Successive point mutations in a nanobody modelled against an ester cyclase from a Chloroflexota bacterium

Target, the ester cyclase: MSIELNKTITRRYFEELWNKSNAALIPDLVAADVTGHVFEGGEQIVQGAELLKQRVGNLRQVYSNANFRVEDQIAEGDRVVVRWTLNATNTGDLMGRKATGKNIAVTGTNTFRIANGKIAEIWVNADDLAELKQLGVSTIQ

Starting nanobody, with residues numbered sequentially along the chain: QVQLQESGGGLVQAGGSLRLSCAASGNIGFFYSTGWYRQAPGKEREFVAAIFKIGATNYADSVKGRFTISRDNAKNTVYLQMNSLKPEDTAVYYCASDNGVYWGQGTQVTVSS

Folding the sequences together gives this model.
């Protein structure tokens, strides 16, 4: 499996799937049984491409002009690590909290496992505290 | 797909307590937010409480200090501990996840004076 092909897949994941809300690309880029590991005050498991489709749509419900910039990619074997920055504007309400109109910038890293030319597993670490602070959310349990 | 199931509603006297549970079916977790809304007869649905990623919380002013939202990631379950209940808290309580994309069917809470 080509490292360059793998990096192309992971770049398209951000630049085409997420940045353009193009869920039609999911079968081309992502295994149907993809496993996502999202670390948000503990690990959350996202199982299956249908849940990924939901997450892509949900971003636009809270944020307009959301854009992931791929800052760097490092690949070895069947793994790609992507360092990214998300820029967006909070134009949608967030469960009892009115949209702020604020611009946010959040950094993060995804680790991808590629199998059979598709993303099979994802680990996501993002600076969620920075996101919530920029939205004015101050109480954390 | 994802289904949210509420439990723990019922009839309680004023000053009493109830704990509502919202369990997500499937292997999804509560990535962005999970929370509770309520609707009394003849009134609009109103926000009650939410828990966001990393444990940040938000409460309606009318319940602050009396209600506590919490999350058990291992069980994919969010809890609403309701203390010092008042007749004004009588409503159908709905669980909502992912900023209102998913909704449960609701559980009745009735607080008698």
């Amino acid at each position: 499996m080509s490292i360059e092909l793998n990096k192309t897949i992971t770049r398209r994941y951000f630049e085409e799937l997420w940045n353009k809300s193009n869920a039609a690309l999911i079968p081309d880029l992502v295994a149907a049984d993809v496993t996502g590991h999202v670390f948000e005050g503990g690990e959350q498991i996202v199982q299956g491409a249908e849940l990924l489709k939901q997450r892509v749509g949900n971003l636009r419900q809270v944020y307009s002009n959301a854009n992931f910039r791929v800052e760097d990619q490092i690949a070895e074997g069947d793994r790609v690590v992507v360092r990214w920055t998300l820029n967006a504007t909070n134009t949608g309400d967030l469960m009892g909290r009115k949209a702020t109109g604020k611009n946010i910038a959040v950094t993060g890293t995804n680790t991808f496992r590629i199998a059979n030319g598709k993303i099979a597993e994802i680990w996501v670490n993002a600076d969620d505290l920075a996101e919530l602070k920029q939205l004015g959310v101050s109480t954390i349990q | 797909q994802v289904q949210l199931q509420e439990s723990g509603g019922g009839l309680v006297q004023a000053g009493g307590s109830l704990r509502l549970s919202c369990a997500a079916s499937g292997n999804i977790g509560f990535f962005y937010s999970t929370g509770w809304y309520r609707q009394a007869p003849g009134k609009e649905r109103e926000f009650v409480a939410a828990i966001f990623k990393i444990g940040a919380t938000n409460y309606a002013d009318s319940v602050k200090g009396r209600f506590t939202i919490s999350r058990d990631n291992a069980k994919n379950t969010v809890y609403l501990q309701m203390n010092s209940l008042k007749p004004e808290d009588t409503a159908v309580y709905y669980c909502a996840s992912d900023n209102g994309v998913y909704w449960g069917q609701g559980t009745q809470v009735t607080v008698s004076s």

All structures, and all gains, losses and ties in binding reported here, are computational estimates, not measurements.

In the first round, the mutation was tyrosine in place of Phe30, in CDR1 of the nanobody. Phe30 met the target through its backbone, which hydrogen-bonded to Gln44. With tyrosine engineered into this position, the target was predicted to find the nanobody a looser partner, so the starting design was kept as the running best. In the model, Tyr30 only brushed the target's Gln44 and the backbone hydrogen bond was gone. Further along, the nanobody's Lys53 lost its salt bridge with Glu131 and Gly55 its backbone pairing with Gln141. These losses probably outweighed a few new contacts made by Phe52, Val101 and Tyr102.

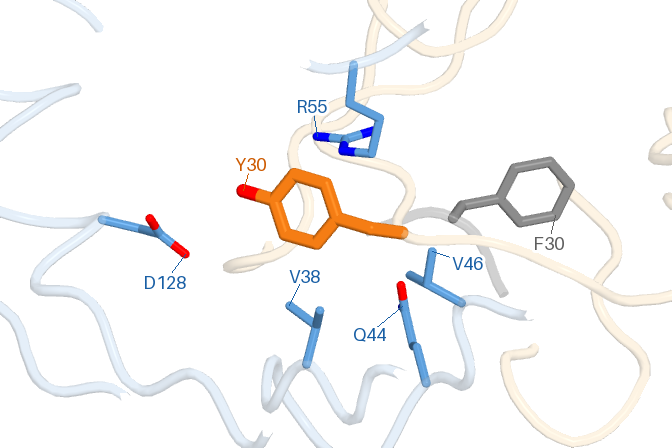
Tyrosine in place of Phe30, with the old side chain in gray, the new one in orange and the target's residues, among them Gln44, Val46 and Arg55, in blue; the old binder is laid onto the new pose. Throughout, dashed lines are the polar contacts of just the one model drawn; the description keeps to bonds found in a majority of the models.

The second round placed arginine in place of Lys53, in CDR2. Lys53 lay against the target's Glu40 and Asp128 and formed salt bridges with Asp128 and Glu131. The mutation was expected to weaken binding, and the running best stood. Arg53 kept a positive charge and bridged Glu40 and Asp128, but no longer Glu131. Elsewhere, the nanobody's Thr57 lost its backbone pairing with Thr139, and Asn58 its hydrogen bond to the backbone of Gly96. Like charge was evidently not enough; the larger arginine may have disturbed its neighbors.

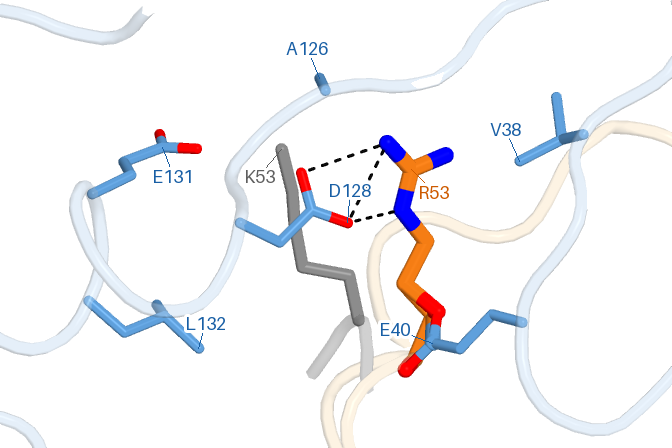
Arginine in place of Lys53, shown with the target's Glu40, Asp128 and Glu131.

The third round combined isoleucine in place of Phe31 with phenylalanine in place of Ile54. Phe31, in CDR1, made only light contact with the target's Glu40 and Gln44. Ile54, in CDR2, was more deeply engaged, lying against Glu40, Asp128, Leu129 and Leu132. Note on this pair: predicted binding went down by a large margin, and neither mutation was carried forward. The model could not place the altered nanobody reliably, so no new contacts can be described, and the two mutations cannot be told apart.

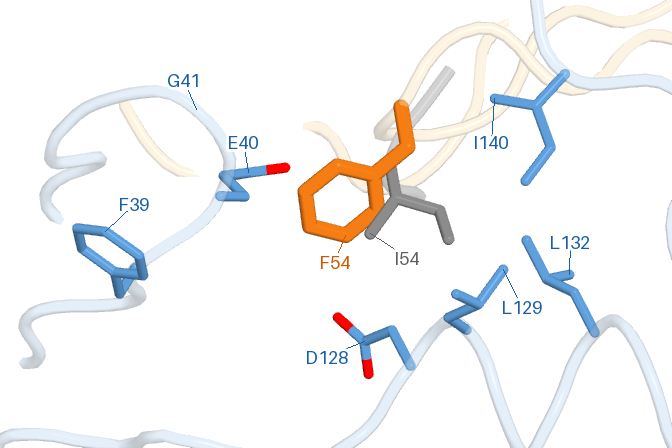
Phenylalanine in place of Ile54, shown with the target's Glu40, Asp128, Leu129 and Leu132.

The fourth round paired histidine in place of Phe31 with leucine in place of Gly55. Phe31 still touched Glu40 and Gln44 lightly, while Gly55 paired backbone to backbone with the target's Gln141. With both mutations engineered in, the target was predicted to find the nanobody an essentially unchanged partner, and the running best was retained. His31 gained hydrogen bonds to Gln44 and Arg55, and Leu55 kept the backbone pairing. Against this, the nanobody's Asn58 and Asn99 each lost a hydrogen bond to the target's backbone, which may have offset the polar gain at His31.

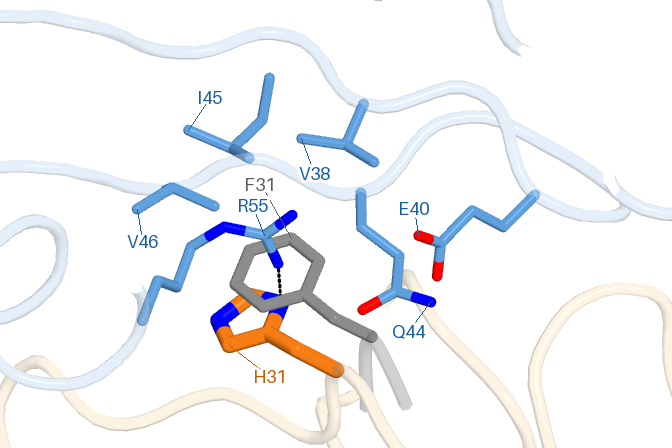
Histidine in place of Phe31, shown with the target's Glu40, Gln44 and Arg55.

In the fifth round, isoleucine in place of Ser33 was joined by aspartate in place of Lys53. Ser33, in CDR1, rested on the target's Met95; Lys53 held its salt bridges with Asp128 and Glu131. The pair was expected to leave binding about as it was, and it was not adopted. Ile33 covered both Leu94 and Met95. Asp53 hydrogen-bonded to the backbone of Gly41 but put a negative charge near the target's Asp128. The added nonpolar contact at Ile33 may have made up for that charge reversal, though the round cannot separate the two.

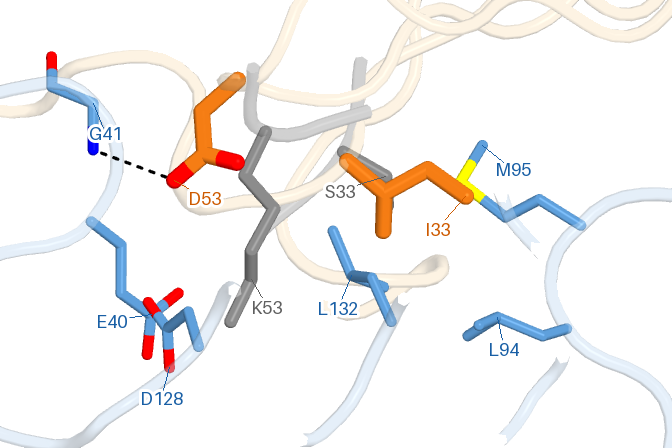
Aspartate in place of Lys53 and isoleucine in place of Ser33, shown with the target's Gly41, Leu94, Met95 and Asp128, the old binder laid onto the new pose.

The sixth round joined glycine in place of Ser33 with aspartate in place of Gly55. Ser33 again sat on Met95, and Gly55 again paired through its backbone with Gln141. Note on this pair: predicted binding went up, and the double mutant became the running best. The direct contacts changed little. Gly33 had only slight contact left with Met95, Asp55 kept the backbone pairing, and the nanobody's Phe31 now lay against the target's Leu59. These contacts do not clearly explain the gain, nor show which mutation brought it.

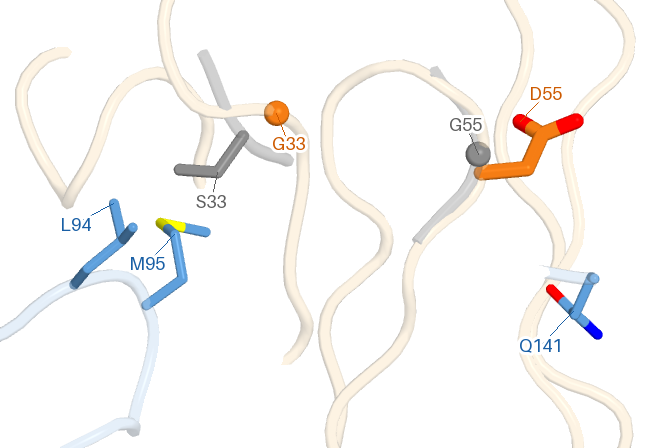
Aspartate in place of Gly55 and glycine in place of Ser33, shown with the target's Leu94, Met95 and Gln141.

The seventh round tested alanine in place of Ile28 together with serine in place of Tyr59. Both old residues were peripheral: Ile28 grazed the target's Ile45 and Leu51, and Tyr59 grazed Gln141. If both mutations were engineered in, the model indicated, the target would find the nanobody much the same partner as before. The running best therefore stayed in place. Ala28 remained in light contact with Ile45, Val46 and Leu51, while Ser59 no longer had a lasting contact. Since little was touched at either position, little was probably lost.

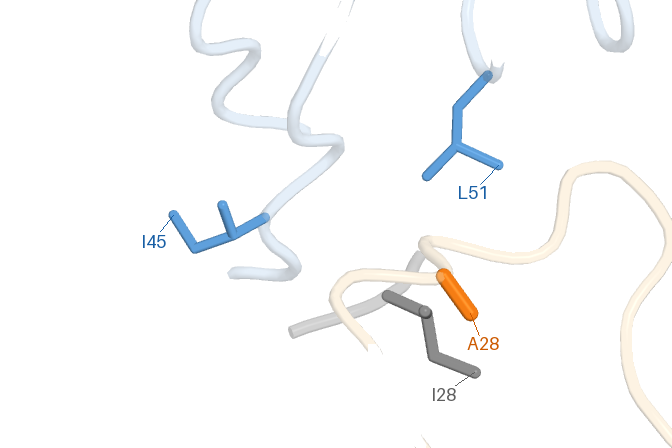
Alanine in place of Ile28, shown with the target's Ile45 and Leu51.

In the eighth round, valine in place of Phe52 was combined with serine in place of Lys53. Phe52, in CDR2, covered the target's Met95 and Arg97, and Lys53 bridged Asp128 and Glu131. The pair was expected to weaken binding, and the running best was unchanged. Val52 held no lasting contact, and Ser53 only skimmed Glu40 and Gly41. The nanobody's Ile54 also lost its backbone pairing with Glu40. The smaller nonpolar surface at position 52 and the missing salt bridges at 53 are both plausible causes, inseparable here.

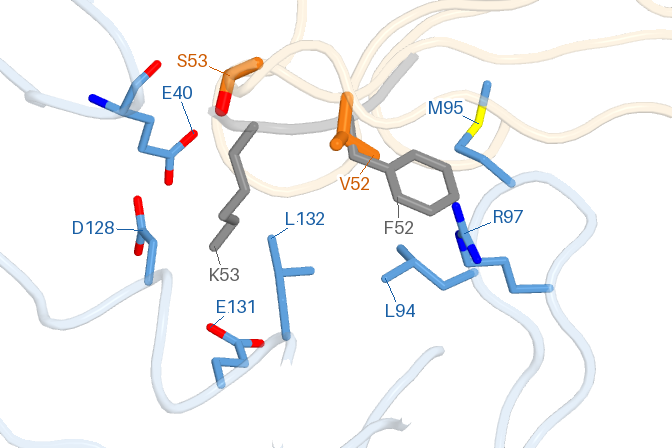
Serine in place of Lys53 and valine in place of Phe52, shown with the target's Met95, Arg97, Asp128 and Glu131.

The ninth round made a single mutation, serine in place of Ala56 in CDR2. Ala56 was in light contact with the target's Leu132, Val137, Thr139 and Ile140. Note on this mutation: predicted binding went down, and alanine was kept. Ser56 still lightly touched Val137, Ser138 and Ile140, but not Leu132. With so little else changed, the likeliest reason is that a polar hydroxyl was poorly suited to largely nonpolar surroundings.

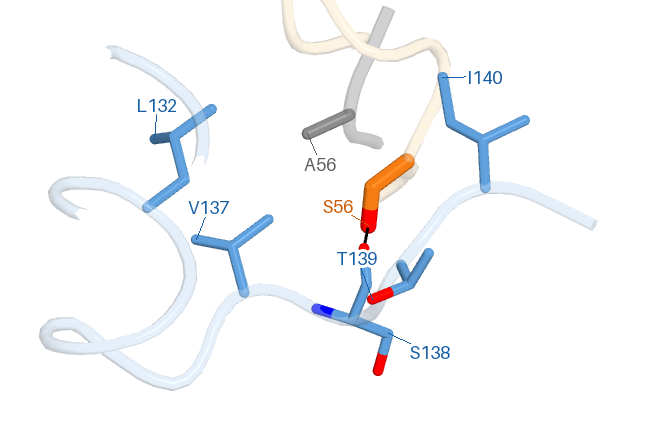
Serine in place of Ala56, shown with the target's Leu132, Val137 and Ile140.

The tenth round set proline in place of Lys53 and arginine in place of Tyr102. Lys53 had its contacts with Glu40, Asp128 and Glu131; Tyr102, in CDR3, hydrogen-bonded to the target's Gln54 and lay against it. So altered, the nanobody was predicted to be a looser partner for the target, and neither mutation was kept. Pro53 stayed near Glu40 and Asp128 without a salt bridge, and Arg102 moved its contact to Leu51. The nanobody's Ile54 lost its backbone pairing with Glu40. The lost polar and charged contacts may account for the decline, but not which mutation mattered more.

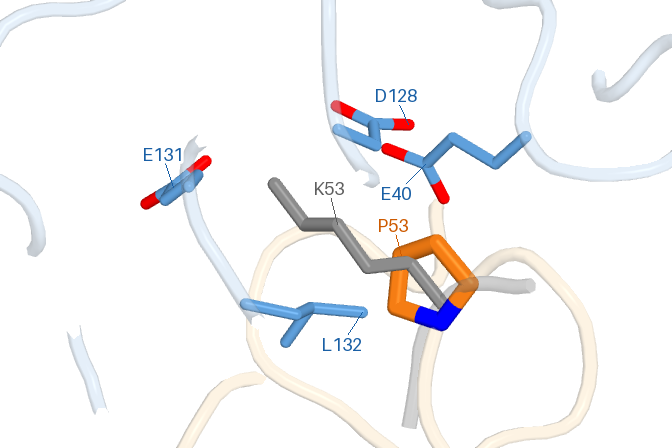
Proline in place of Lys53, shown with the target's Glu40, Asp128 and Glu131.

The eleventh round made one mutation, phenylalanine in place of Gly29 in CDR1. Gly29 passed close to the target's Gln44, Ile45, Val46 and Arg55 with only slight contact. The mutation was expected to improve binding, and the variant became the running best. Phe29 settled against Val38, Gln44 and Val46. As this was the only mutation, the gain can be assigned to it, and the likely reason is the new nonpolar contact with the two valines.

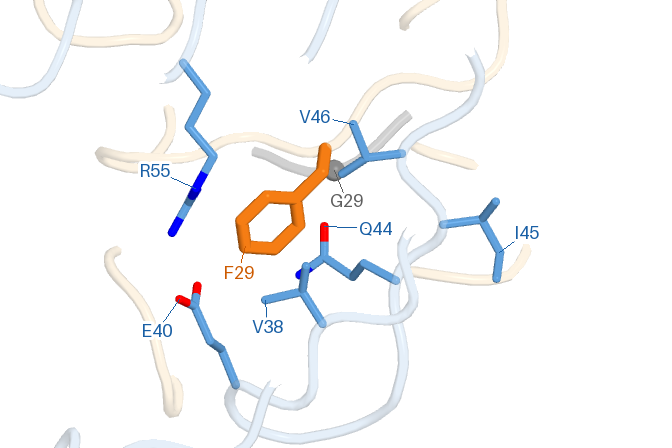
Phenylalanine in place of Gly29, shown with the target's Val38, Gln44 and Val46.

The twelfth round returned to Phe31, with tyrosine in its place, and added asparagine in place of Tyr59. Phe31 now lay against the target's Arg55, and Tyr59 hydrogen-bonded to Gln141. Note on this pair: predicted binding went down, and the running best held. Tyr31 covered both Arg55 and Leu59, so its contacts did not shrink. Asn59, however, had no stable contact with the target. The lost hydrogen bond to Gln141 may have contributed, but an effect of Tyr31 cannot be excluded.

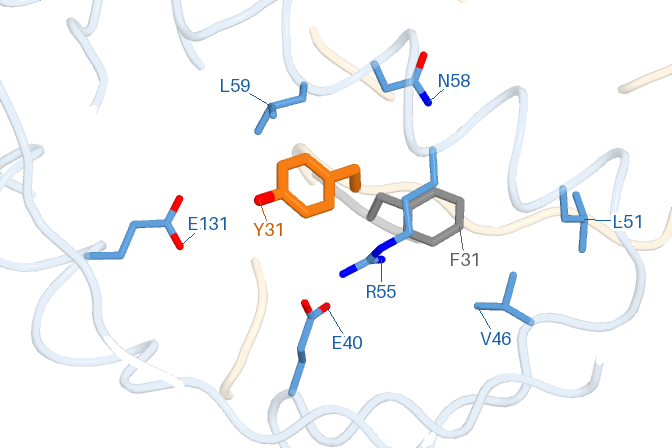
Tyrosine in place of Phe31, shown with the target's Arg55 and Leu59.

The thirteenth round tried valine in place of Ala56, which at this stage rested on the target's Leu132. With valine engineered in, the target was predicted to find the nanobody a looser partner, and Ala56 was retained. Val56 reached Leu132, Val137 and Ile140, more nonpolar contact than before. Yet the nanobody's Thr57 lost its backbone pairing with Thr139, and Tyr59 its hydrogen bond to Gln141. The extra bulk probably cost more in the neighboring contacts than it gained.

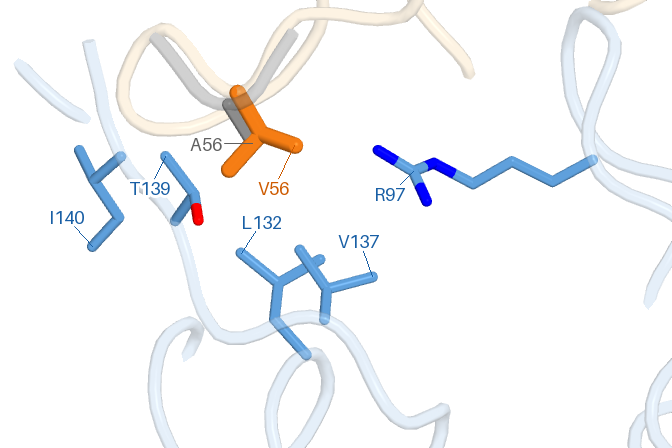
Valine in place of Ala56, shown with the target's Leu132, Val137, Thr139 and Ile140.

The fourteenth round combined arginine in place of Lys53 with phenylalanine in place of Ile54. Lys53 bridged Glu40, Asp128 and Glu131. Ile54 paired through its backbone with Glu40 and lay against a broad patch including Leu129, Leu132 and Ile140. The pair was expected to weaken binding severely, and the running best was left as it was. Arg53 kept all three salt bridges. Phe54 lost the backbone pairing and the contact with Leu129, and the nanobody's Asp55 and Thr57 lost theirs with Gln141 and Thr139. The larger aromatic ring probably fitted poorly at position 54, though arginine may have added to the loss.

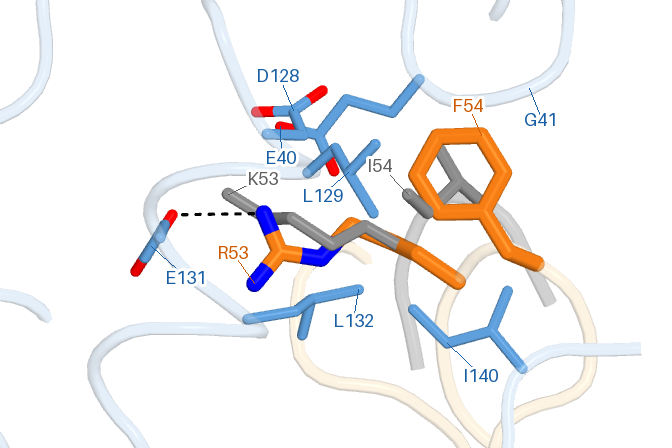
Phenylalanine in place of Ile54 and arginine in place of Lys53, shown with the target's Glu40, Asp128, Leu129 and Leu132.

In the fifteenth round, threonine in place of Ile28 was paired with tryptophan in place of Tyr59. Ile28 only grazed the target's Leu51, and Tyr59 hydrogen-bonded to Gln141. Note on this pair: predicted binding went up, and the variant became the running best. Thr28 made light contact with Ile45 and Leu51, while Trp59 kept only a slight touch on Gln141, without the hydrogen bond. The contacts do not explain the gain, and it cannot be assigned to either mutation.

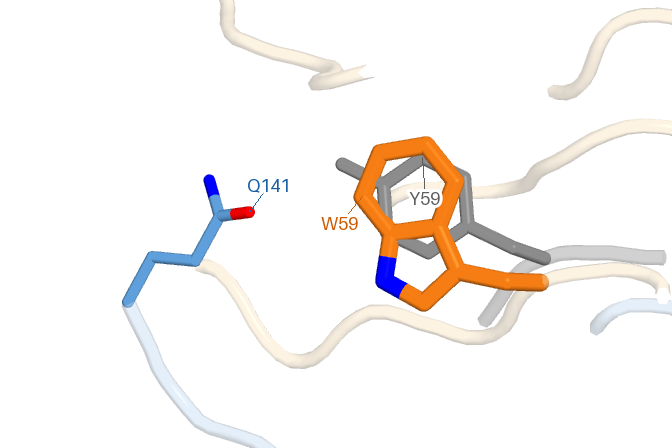
Tryptophan in place of Tyr59, shown with the target's Gln141.

The sixteenth round put tryptophan in place of Ala56, which still rested on Leu132. With this mutation, the target was predicted to find the nanobody a far looser partner, and alanine stayed. Trp56 spread over Leu94, Arg97, Leu132 and Val137. In exchange, the nanobody's Phe52 lost Met95, Asn27 lost Leu51, and Thr57 lost its backbone pairing with Thr139. The likely reason is size: the large side chain made contacts of its own at the expense of those around it.

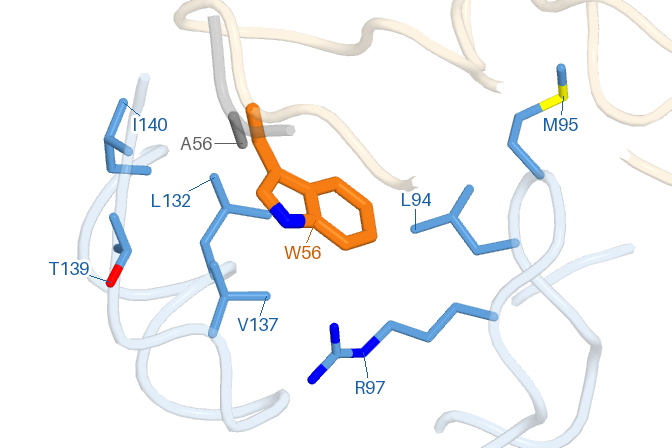
Tryptophan in place of Ala56, shown with the target's Leu94, Arg97, Leu132 and Val137.

The seventeenth round combined proline in place of Phe52 with leucine in place of Asp55. Phe52 covered the target's Leu94, Met95 and Leu132, and Asp55 paired through its backbone with Gln141. The pair was expected to weaken binding by a wide margin, and it was not carried forward. The model gave no dependable placement, so the new contacts are unknown. Losing the aromatic surface of Phe52 may have contributed, but the round does not isolate it.

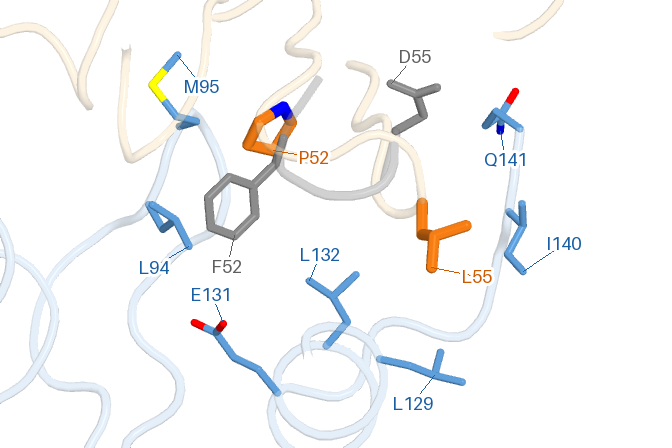
Leucine in place of Asp55 and proline in place of Phe52, shown with the target's Leu94, Met95, Leu132 and Gln141.

The eighteenth round set arginine in place of Phe29 and asparagine in place of Ile54. Phe29 lay against the target's Val38, Gln44, Val46 and Arg55, and Ile54 held its backbone pairing with Glu40 and its broad nonpolar contact. Note on this pair: predicted binding went down steeply, and the running best remained. The nanobody moved on the target. Arg29 had only slight contact with Glu40, Gly41 and Gln44, while Asn54 touched Leu132 and hydrogen-bonded to the backbone of Val137. Replacing two nonpolar side chains with a charged and a polar one probably removed much of the contact holding the original pose.

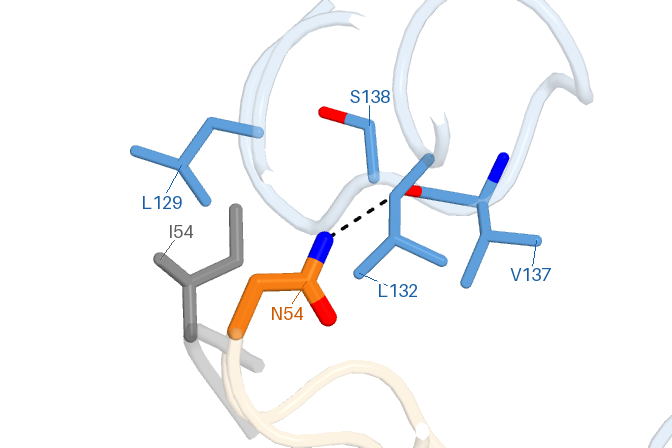
Asparagine in place of Ile54, shown with the target's Leu129, Leu132 and Val137, the old binder laid onto the new pose.

The best design overall was therefore the one reached in the fifteenth round. It carried Thr28, Phe29, Gly33, Asp55 and Trp59, and was predicted to bind far better than the starting nanobody: QVQLQESGGGLVQAGGSLRLSCAASGNTFFFYGTGWYRQAPGKEREFVAAIFKIDATNWADSVKGRFTISRDNAKNTVYLQMNSLKPEDTAVYYCASDNGVYWGQGTQVTVSS

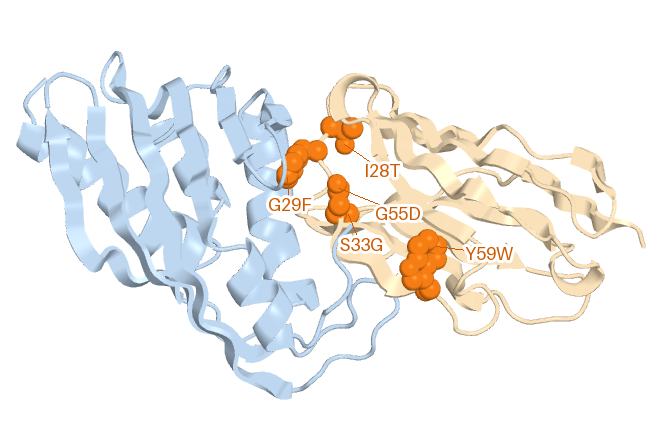
The whole final complex, with the target in pale blue, the binder in pale orange and the side chains that differ from the start as orange spheres.

For this target, the predictions favored a nanobody whose CDR2 carries much of the interface, supported by CDR1. The clearest lesson concerned position 56, where each mutation was tested alone: a small, nonpolar alanine was preferred beside Leu132, and serine, valine and tryptophan were all predicted to be worse, tryptophan by far. At position 29, a nonpolar aromatic side chain against Val38 and Val46 was favored over glycine, also in isolation. Phe30 was preferred to tyrosine.

Other preferences were less certain because mutations came together. Ile54 appeared well matched to Leu129, Leu132 and Ile140, since every pair that replaced it was predicted to be far worse. Phe52 likewise seemed to be wanted for its aromatic surface near Leu94 and Met95. Lys53 suited the acidic group of Glu40, Asp128 and Glu131, and no replacement improved on it; but arginine alone was worse despite its charge, and aspartate was tolerated alongside Ile33, so charge is not the whole account. The gains that came with Gly33 and Asp55, and with Thr28 and Trp59, belong to the pairs.

The predictions thus advise against bulk or polarity at position 56, and against disturbing the backbone pairings of residues 54, 55 and 57 with Glu40, Gln141 and Thr139. They also give reason for caution in replacing Ile54 or Phe52.